# Fitting a minibinder to a HEPN domain protein

The surface that the binder covers is built from helices and short loops, and it mixes methionines, leucines and other nonpolar residues with acidic and basic side chains. It belongs to a Cthe-2314-like HEPN domain-containing protein from Pseudomonadota.

Target sequence: MSRENASFHQLGVFVYSFQLVEREIEDIIVLLMNTDTEMVAILMSELDLSEKLKTVDVLLARFIDLRRGISEGYKAEFHKLVSRILKLCERRNDLVHSKYDTWQNIDGKLGLLRQNSKLRASKGLREELEEELLPEAFDGDVQSISDCLQELEKYRQRILGWHYDTDDADQRG

Starting binder, 63 residues: QDFDSDYKVELILALFEVLIENGVSPKFAKKAFKAFKKEAIKSGEFTEEEFEKLEKALEELFQ

A model of the two together, with the target as the first chain:
């Protein structure tokens, strides 16, 4: 840690969190499909995270349509959640495909200098401002993906409850 | 009123629709379905009628 840049640690936490998102999405797809995990793995074998996100968005909407008594509002809410995660995927890609140099600000605090072609292209000139990333620059990113993970877990629990509530209703007779 | 049967067929169709929309080649998608069918027959989760419905709908989708 004393030799590591805390900005680089925060970037690592953010990037790693997408592995947790992917596992959560796969678990949700398994619940929605209500079938063996090997079958889901075969069907998902070629999809990256962005494609899995678009897939689960459609699958949940269809699940809700095929079952009576589930609020339509959940489809819109989940779609907004997927859209937020997809924007975070764009942020992750942007960060991962950048060049980084270590940098120290005027107060001696360690950070990263980030460069990528997107910043250069948007200005239309070769001379571009480098993005200076202190550890705090990632606080919003880390919090945002953490919030998304918590919301995904809420949906996983809701889907379980929707299965359970249907089964309970059938068994009450 | 077998919700589970109709539900499974519709969700599998939706999954393959999304695969095609995401740019998965029809050739790979057909291969994935054949593998899926093998496993589903072993497990007994789907009837022959359900597979016929799936195959018919997927032929339209893959064209």
């Amino acid at each position: 840690m004393s030799r590591e840049n805390a900005s680089f640690h925060q970037l690592g936490v953010f990037v790693y969190s997408f592995q947790l998102v992917e596992r959560e999405i796969e678990d949700i797809i398994v619940l929605l499909m209500n079938t063996d995990t090997e079958m889901v793995a075969i069907l998902m074998s070629e999809l990256d995270l962005s494609e899995k996100l678009k897939t689960v968005d459609v699958l949940l909407a269809r699940f809700i349509d095929l079952r009576r008594g589930i609020s339509e509002g959940y489809k819109a809410e989940f779609h907004k959640l997927v859209s937020r995660i997809l924007k975070l995927c764009e942020r992750r890609n942007d960060l991962v495909h950048s060049k980084y140099d270590t940098w120290q600000n005027i107060d001696g605090k360690l950070g990263l200098l980030r460069q990528n072609s997107k910043l250069r292209a948007s200005k239309g000139l070769r001379e571009e401002l480098e993005e200076e990333l202190l550890p705090e620059a990632f606080d919003g990113d880390v919090q945002s993906i953490s919030d998304c993970l918590q919301e995904l877990e809420k949906y996983r629990q809701r889907i379980l409850g929707w299965h359970y509530d249907t089964d309970d209703a059938d068994q009450r007779g | 009123q077998d919700f589970d049967s109709d539900y499974k067929v519709e969700l599998i169709l939706a999954l393959f629709e999304v695969l095609i929309e995401n740019g998965v080649s029809p050739k790979f998608a057909k291969k994935a379905f054949k593998a899926f069918k093998k496993e589903a027959i072993k497990s007994g989760e789907f009837t022959e009628e359900e597979f016929e419905k799936l195959e018919k709908a997927l032929e339209e989708l893959f064209q």

All structures and outcomes here are computed, so every verdict reflects a predicted interface rather than a measured affinity. Each candidate is built on the best design so far, called the baseline, and compared with it. Replacements are always in the binder, and the target's residues are identified as such. The starting design has no reliably predicted position on the target.

## Phe3 to Gln and Val18 to Asp

Replacing Phe3 with Gln and Val18 with Asp, both in helix 1, gives a poorer predicted binder. Both changes trade a nonpolar side chain for a polar one, but neither design docks reliably, so contacts cannot explain the result. The starting design remains the baseline.

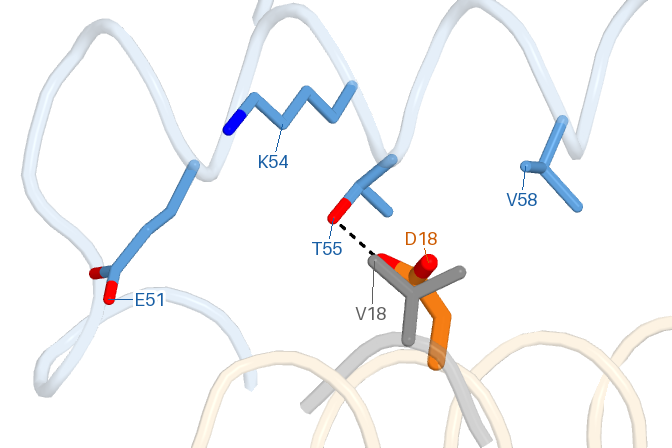
Val18 to Asp near target Glu51, Lys54, Thr55 and Val58, with the old side chain gray, the new one orange and target residues blue. Only one of the repeated predictions is pictured each time, with dashes for its possible hydrogen bonds; the text follows the consensus of the predictions, so the two can differ.

## Lys8 to Arg and Asn22 to Phe

With Lys8 changed to Arg and Asn22 to Phe in helix 1, the candidate outperforms in silico and becomes the baseline. A pose now emerges in which Phe22 lies against target Glu51 and Lys54, whose carbon stems can support a ring despite their charged tips. Arg8 finds no consistent partner, although this does not separate the two effects.

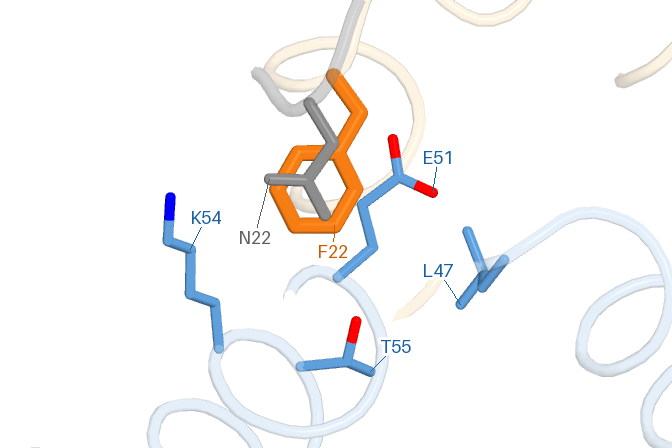
Asn22 to Phe, with target Leu47, Glu51, Lys54 and Thr55.

## Gln1 to Met and Asp2 to Leu

Changing Gln1 to Met and Asp2 to Leu in the N-terminal loop is predicted to be tolerated, with about the same result as the baseline. Met1 reaches target Arg67, where Gln1 had no lasting contact, while Leu2 loses the faint contact Asp2 made with that arginine. Neither replacement is kept.

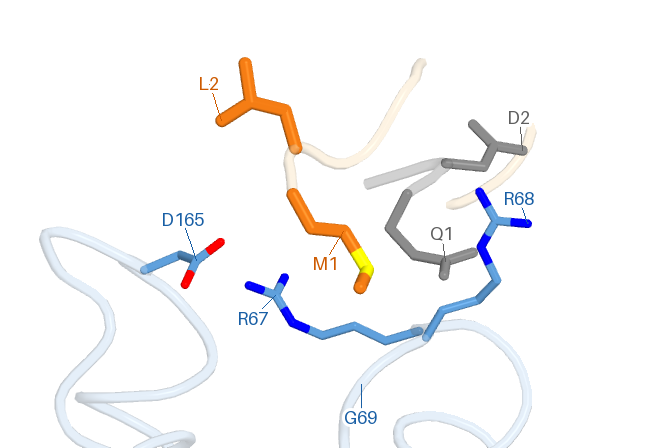
Gln1 to Met and Asp2 to Leu near target Arg67, Arg68, Gly69 and Asp165, with the old binder overlaid on the new pose.

## Ala32 to Ile and Glu45 to Tyr

Ala32 to Ile in helix 2, together with Glu45 to Tyr in the following loop, is far superior by the score. Ala32 only grazed target Ile42 and Leu43, whereas the longer isoleucine packs against Leu43. Glu45 only brushed target Thr35, but Tyr45 rests on target Thr35 and Met39 and hydrogen-bonds to the backbone of target Met33. Binder Glu39 also meets target Ile42. Both replacements plausibly fill underused space, and both are kept.

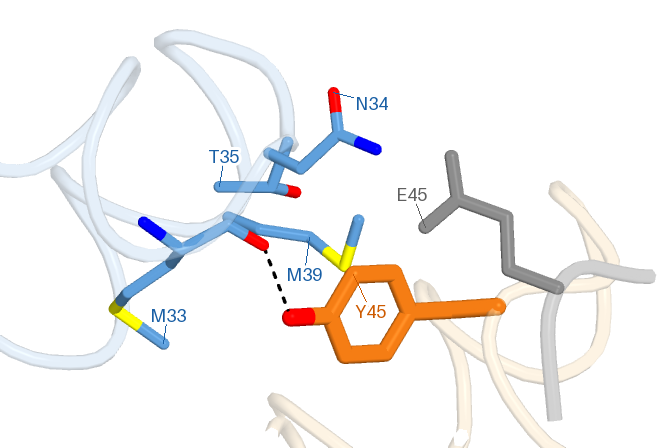
Glu45 to Tyr near target Met33, Asn34, Thr35 and Met39, with the old binder overlaid on the new pose.

## Arg8 to Trp and Leu15 to Asp

The helix 1 pair Arg8 to Trp and Leu15 to Asp is predicted to be severely damaging, and is dropped. The candidate no longer has a reliable pose. Arg8 had only skimmed target Met33 and Asn34, but Leu15 sat against target Leu43, Met44 and Leu59. Burying a carboxylate among such nonpolar groups is a likely cause, though the bulky tryptophan may contribute.

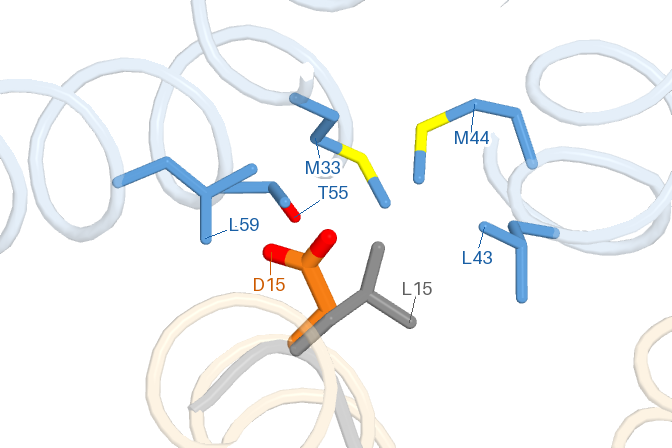
Leu15 to Asp near target Met33, Leu43, Met44, Thr55 and Leu59, with the candidate overlaid on the earlier pose.

## Tyr7 to Ile and Phe28 to Leu

Tyr7 to Ile in helix 1 and Phe28 to Leu in helix 2 yield a better predicted binder, the new baseline. Ile7 keeps the tyrosine's contacts with target Phe63 and Leu66 and adds target Arg67. Leu28 lies on target Glu46 as the phenylalanine did, and binder Ile32 now joins it. The smaller side chains may let the helices settle more comfortably.

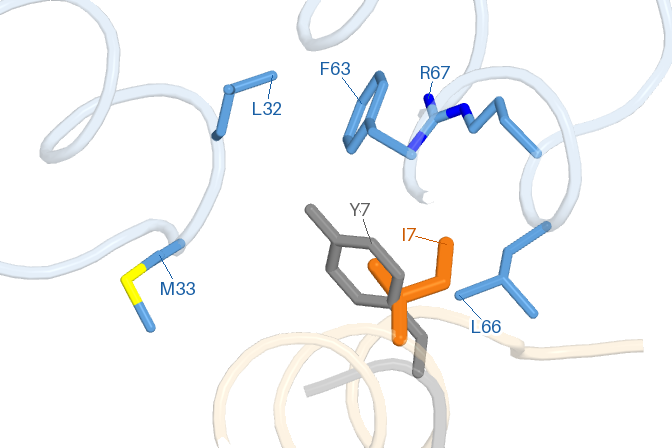
Tyr7 to Ile, with target Leu32, Met33, Phe63, Leu66 and Arg67.

## Ala14 to Leu and Ala40 to Ile

Enlarging Ala14 to Leu in helix 1 and Ala40 to Ile in helix 2 underperforms in silico, so both alanines stay. Their light touches become firmer packing, Leu14 on target Val58, Leu59 and Arg62, and Ile40 on target Met39. However, binder Val18 leaves target Val58, and binder Tyr45 trades its hold on target Met33 and Met39 for target Asp36. The added bulk seems to displace useful neighbors.

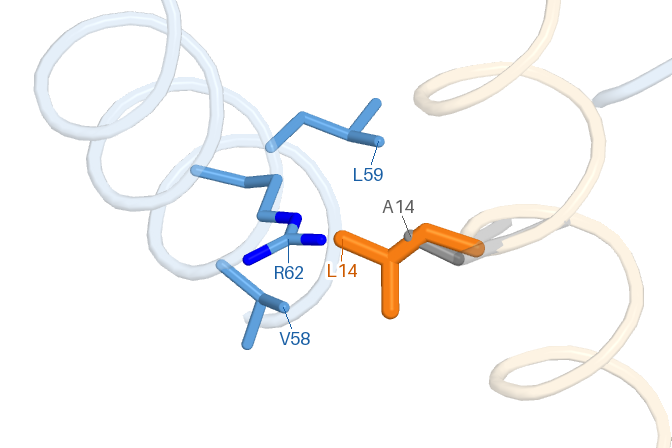
Ala14 to Leu, with target Val58, Leu59 and Arg62.

## Val18 to Leu

On its own, Val18 to Leu in helix 1 is predicted to be advantageous and is adopted. Both side chains contact target Thr55 and Val58, but leucine reaches farther and suits a helix better, which may explain the gain. Binder Phe22 picks up target Leu47, while binder Leu15 loses target Leu59.

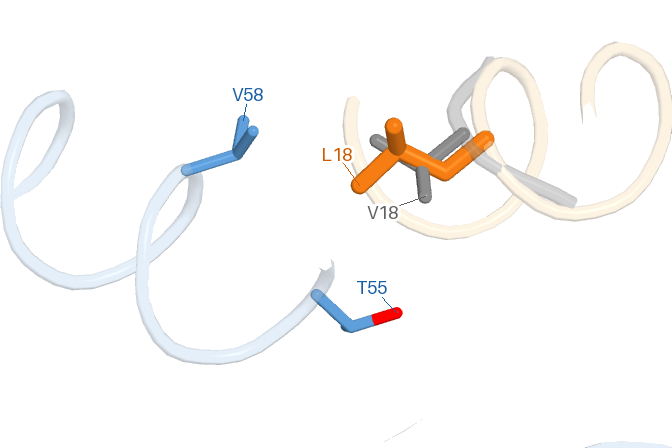
Val18 to Leu, with target Thr55 and Val58.

## Val24 to Lys and Ala40 to Gly

Val24 to Lys, in the loop between helices 1 and 2, and Ala40 to Gly, in helix 2, are together superior by the score and enter the baseline. Valine hardly reached target Glu46. Lysine hydrogen-bonds to its backbone and forms a salt bridge with target Glu51, a good chemical match for this acidic edge. Gly40, like the alanine, only skims target Met39. Binder Leu15 shifts from target Met33 toward Thr55 and Leu59. Lysine is the likelier contributor, but it is not tested alone.

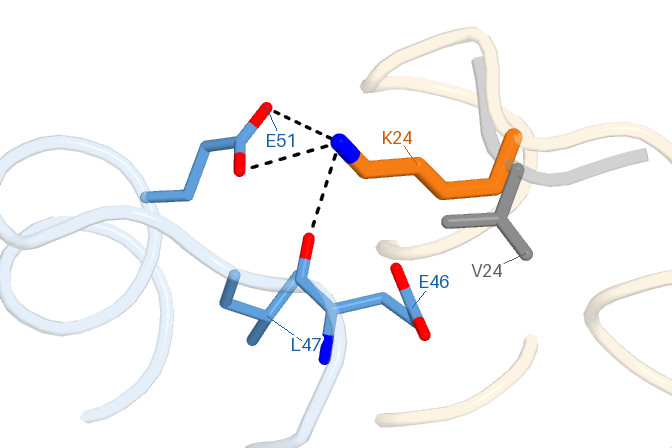
Val24 to Lys, with target Glu46, Leu47 and Glu51.

## Phe22 to Leu and Ile32 to Phe

Phe22 to Leu in helix 1, combined with Ile32 to Phe in helix 2, makes a much poorer predicted binder and is discarded. Leu22 retains target Glu51 but loses Leu47 and Lys54. Phe32 retains target Glu46 but loses Ile42 and Leu43. Binder Tyr45 also gives up its backbone hydrogen bond. Although both positions stay hydrophobic, the new shapes appear to fit less well.

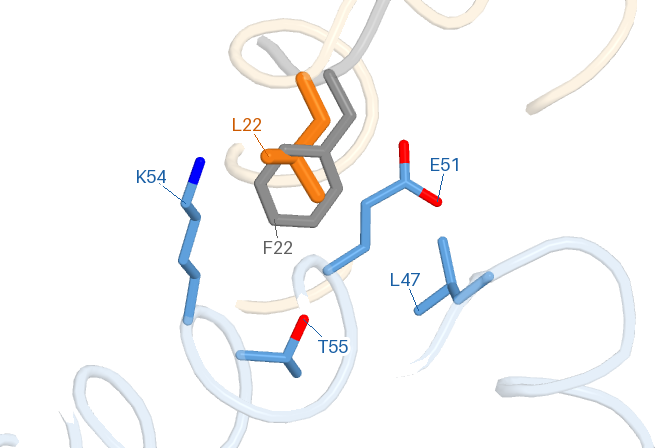
Phe22 to Leu, with target Leu47, Glu51, Lys54 and Thr55.

## Asp4 to Ser and Ile12 to Tyr

The candidate carrying Asp4 to Ser and Ile12 to Tyr in helix 1 is inferior by the score and is set aside. Serine loses the aspartate's hydrogen bond to target Asn34. Tyr12 preserves the isoleucine's packing on target Met33, bonds to its backbone and reaches target Leu43. Yet binder Ile7, Arg8 and Leu11 lose target Phe63, Met33 and Leu32, respectively, suggesting that this end of the helix loosens.

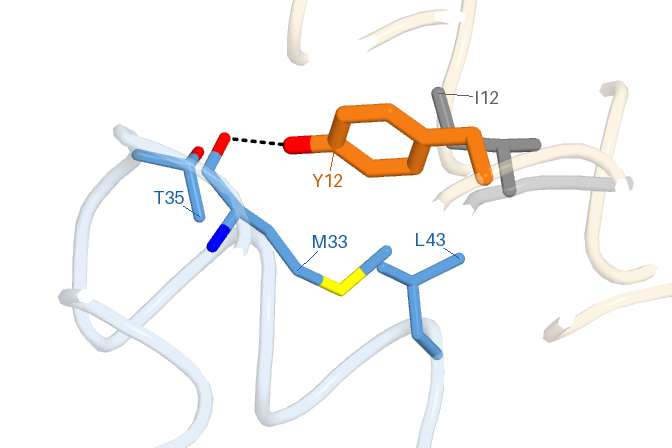
Ile12 to Tyr, with target Met33, Thr35 and Leu43.

## Phe22 to Leu and Lys30 to Arg

When Phe22 to Leu in helix 1 accompanies Lys30 to Arg in helix 2, the candidate underperforms in silico, leaving the baseline unchanged. Neither residue at position 30 engages the target steadily. Leu22 again keeps only target Glu51, and binder Tyr45 loses its Met33 bond and Met39 packing on the target. Suspicion therefore falls mainly on the missing ring.

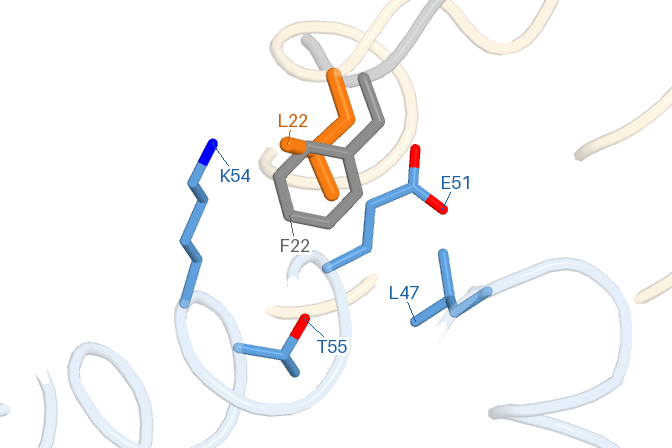
Phe22 to Leu, shown beside target Leu47, Glu51, Lys54 and Thr55.

## Leu28 to Phe and Glu39 to Arg

In helix 2, Leu28 to Phe with Glu39 to Arg is predicted to be damaging and is not retained. Arg39 keeps the glutamate's packing on target Met39 and Ile42, reaches target Glu38 and pairs with target Asp36. Phe28 still meets target Glu46, but binder Ile32 no longer does, and the bond from binder Asp4 to target Asn34 disappears. An exposed salt bridge competes with water and may be too weak to compensate.

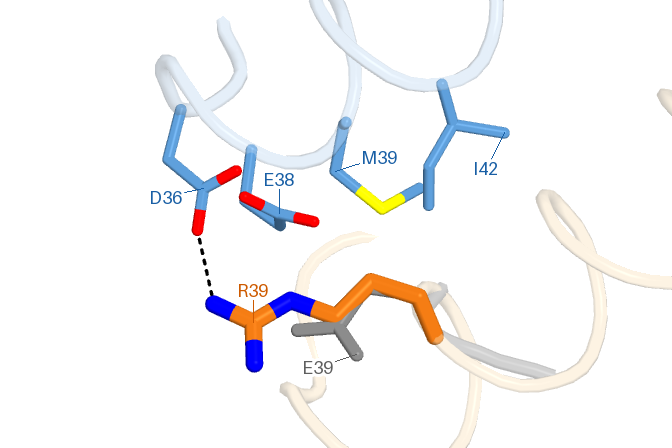
Glu39 to Arg, with target Asp36, Glu38, Met39 and Ile42.

## Asp4 to Thr and Phe22 to Ile

Asp4 to Thr and Phe22 to Ile, both in helix 1, produce a poorer predicted binder, and the baseline stands. Threonine touches target Asn34 without the aspartate's hydrogen bond. Ile22, like leucine, holds target Glu51 but misses Leu47 and Lys54, and binder Tyr45 again loses target Met33 and Met39. Either replacement could be responsible.

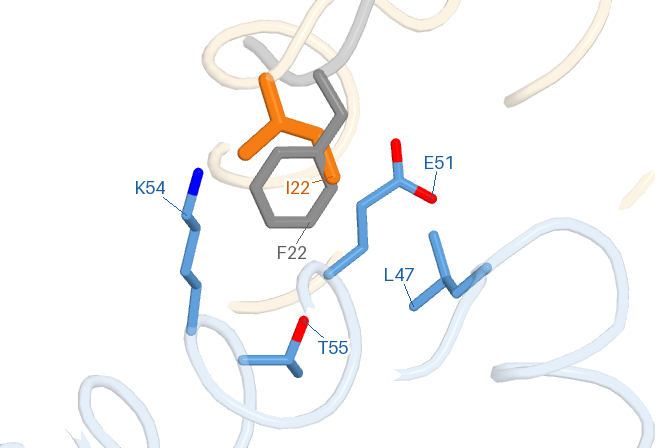
Phe22 to Ile, with target Leu47, Glu51, Lys54 and Thr55.

## Leu15 to Val and Phe16 to His

Leu15 to Val and Phe16 to His, neighbors in helix 1, are jointly inferior by the score and are rejected. The shorter valine keeps target Leu43, Met44 and Leu59 but not Thr55. The more polar histidine gives up the phenylalanine's contact with target Leu43. The salt bridge to target Arg62 passes from binder Glu10 to Glu17. Thinner packing at the center probably outweighs the contacts gained nearby.

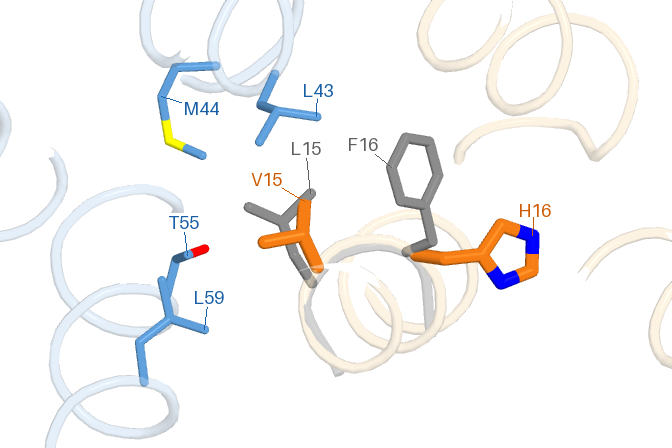
Leu15 to Val and Phe16 to His, with target Leu43, Met44, Thr55 and Leu59.

## Leu15 to Glu and Phe36 to Arg

Introducing Leu15 to Glu in helix 1 and Phe36 to Arg in helix 2 underperforms in silico, and neither is kept. Glu15 loses target Met44 and Thr55 and lies among target Met33, Leu43 and Leu59, which cannot offset its charge. Arg36 stays on target Met39 and bonds to its backbone, but exchanges target Leu43 for Ile42. Binder Glu39 also approaches the like-charged target Asp36. As with Asp15, charge on the nonpolar patch is a plausible penalty.

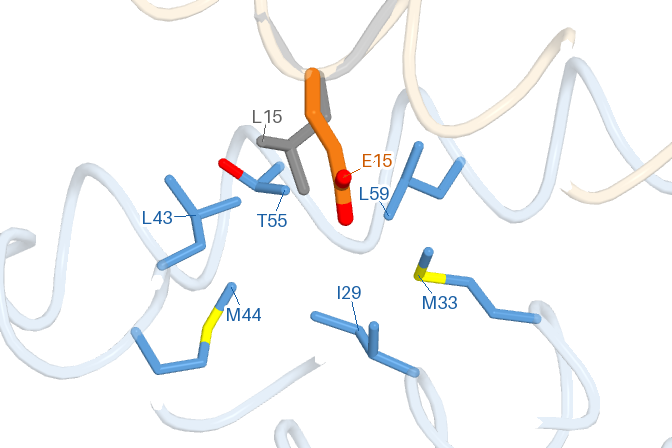
Leu15 to Glu, with target Ile29, Met33, Leu43, Met44, Thr55 and Leu59.

## Phe22 to Trp

The single replacement Phe22 to Trp in helix 1 is predicted to be damaging, so phenylalanine stays. Tryptophan keeps target Glu51 and Lys54 and adds a hydrogen bond to target Thr55, but loses target Leu47. Binder Leu15 also leaves target Thr55 and Leu59. Aromatic character alone is evidently insufficient: leucine, isoleucine and tryptophan all miss Leu47, which suggests that the site suits phenylalanine's particular shape.

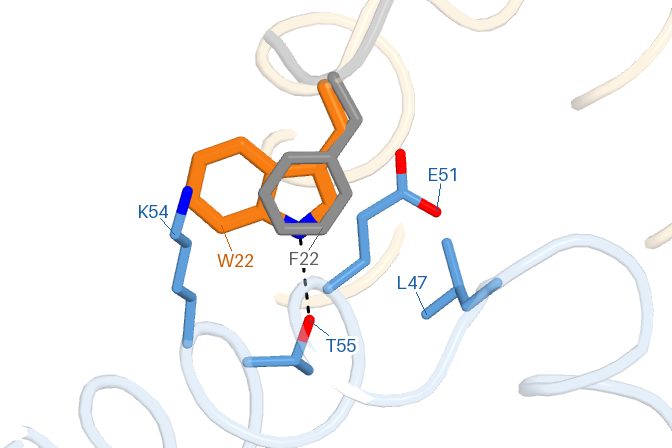
Phe22 to Trp, with target Leu47, Glu51, Lys54 and Thr55.

## Leu11 to Tyr and Ser43 to Lys

Leu11 to Tyr in helix 1 with Ser43 to Lys in helix 2 is a poorer predicted binder and is not carried forward. Where serine hardly touched the target, Lys43 packs on target Met39 and forms salt bridges with target Asp36 and Glu38. Tyr11 keeps target Arg62 and Phe63 and gains Leu66, but abandons Leu32, Met33 and Leu59. Binder Ile7 loses target Phe63 and Arg67. New charge pairs at the rim seem not to repay the lost nonpolar packing.

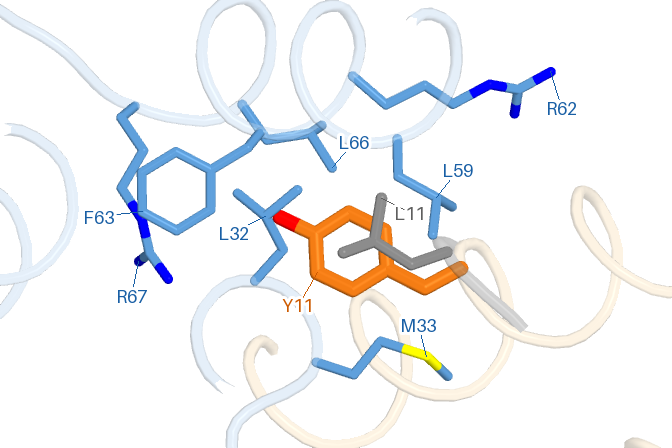
Leu11 to Tyr, with target Leu32, Met33, Leu59, Arg62, Phe63, Leu66 and Arg67.

## The resulting design

The best design overall is the baseline established by Val24 to Lys and Ala40 to Gly. It also carries Ile7, Arg8, Leu18, Phe22, Leu28, Ile32 and Tyr45. It far outperforms the starting design in silico, and its interface is predicted with confidence.

Final binder: QDFDSDIRVELILALFELLIEFGKSPKLAKKIFKAFKKEGIKSGYFTEEEFEKLEKALEELFQ

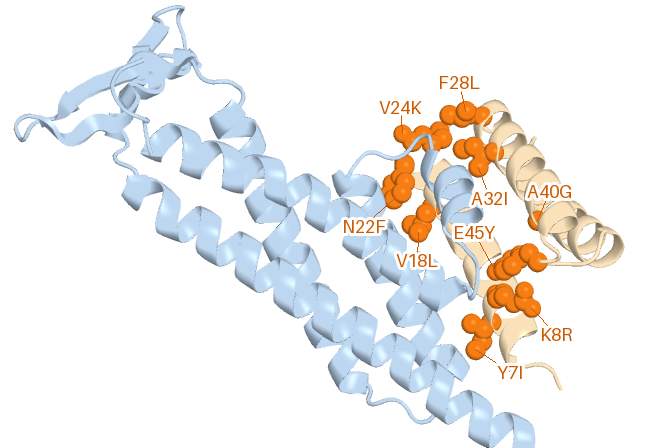
The whole final complex, with the target pale blue, the binder pale orange and the side chains that differ from the start as orange spheres.

## What this target wants from a binder

The predictions favor a hydrophobic core of closely fitted side chains. In helix 1, binder Leu11 and Leu15 together cover target Leu32, Met33, Leu43, Met44, Leu59 and Phe63, supported by binder Ile7, Ile12 and Phe16. Farther along, the models prefer leucine at 18, against target Thr55 and Val58, and phenylalanine at 22, spanning target Leu47, Glu51 and Lys54. In helix 2, binder Leu28, Ile32 and Phe36 cover target Met39, Ile42, Leu43 and Glu46.

Around this core, the favored design has polar groups with specific partners. Binder Tyr45 bonds to the backbone of target Met33, binder Lys24 pairs with target Glu51, binder Glu10 with target Arg62, and binder Asp4 with target Asn34.

The predictions disfavor acidic residues at binder position 15 and the tested alternatives to Phe22. Candidates with larger side chains at 11 or 12, at 14 and 40 together, or with phenylalanine at 32 also fare worse, as do those adding positive charge near target Asp36. Most of these lessons come from paired replacements and remain inferences. Across them, a new contact tends not to help when established packing is lost elsewhere.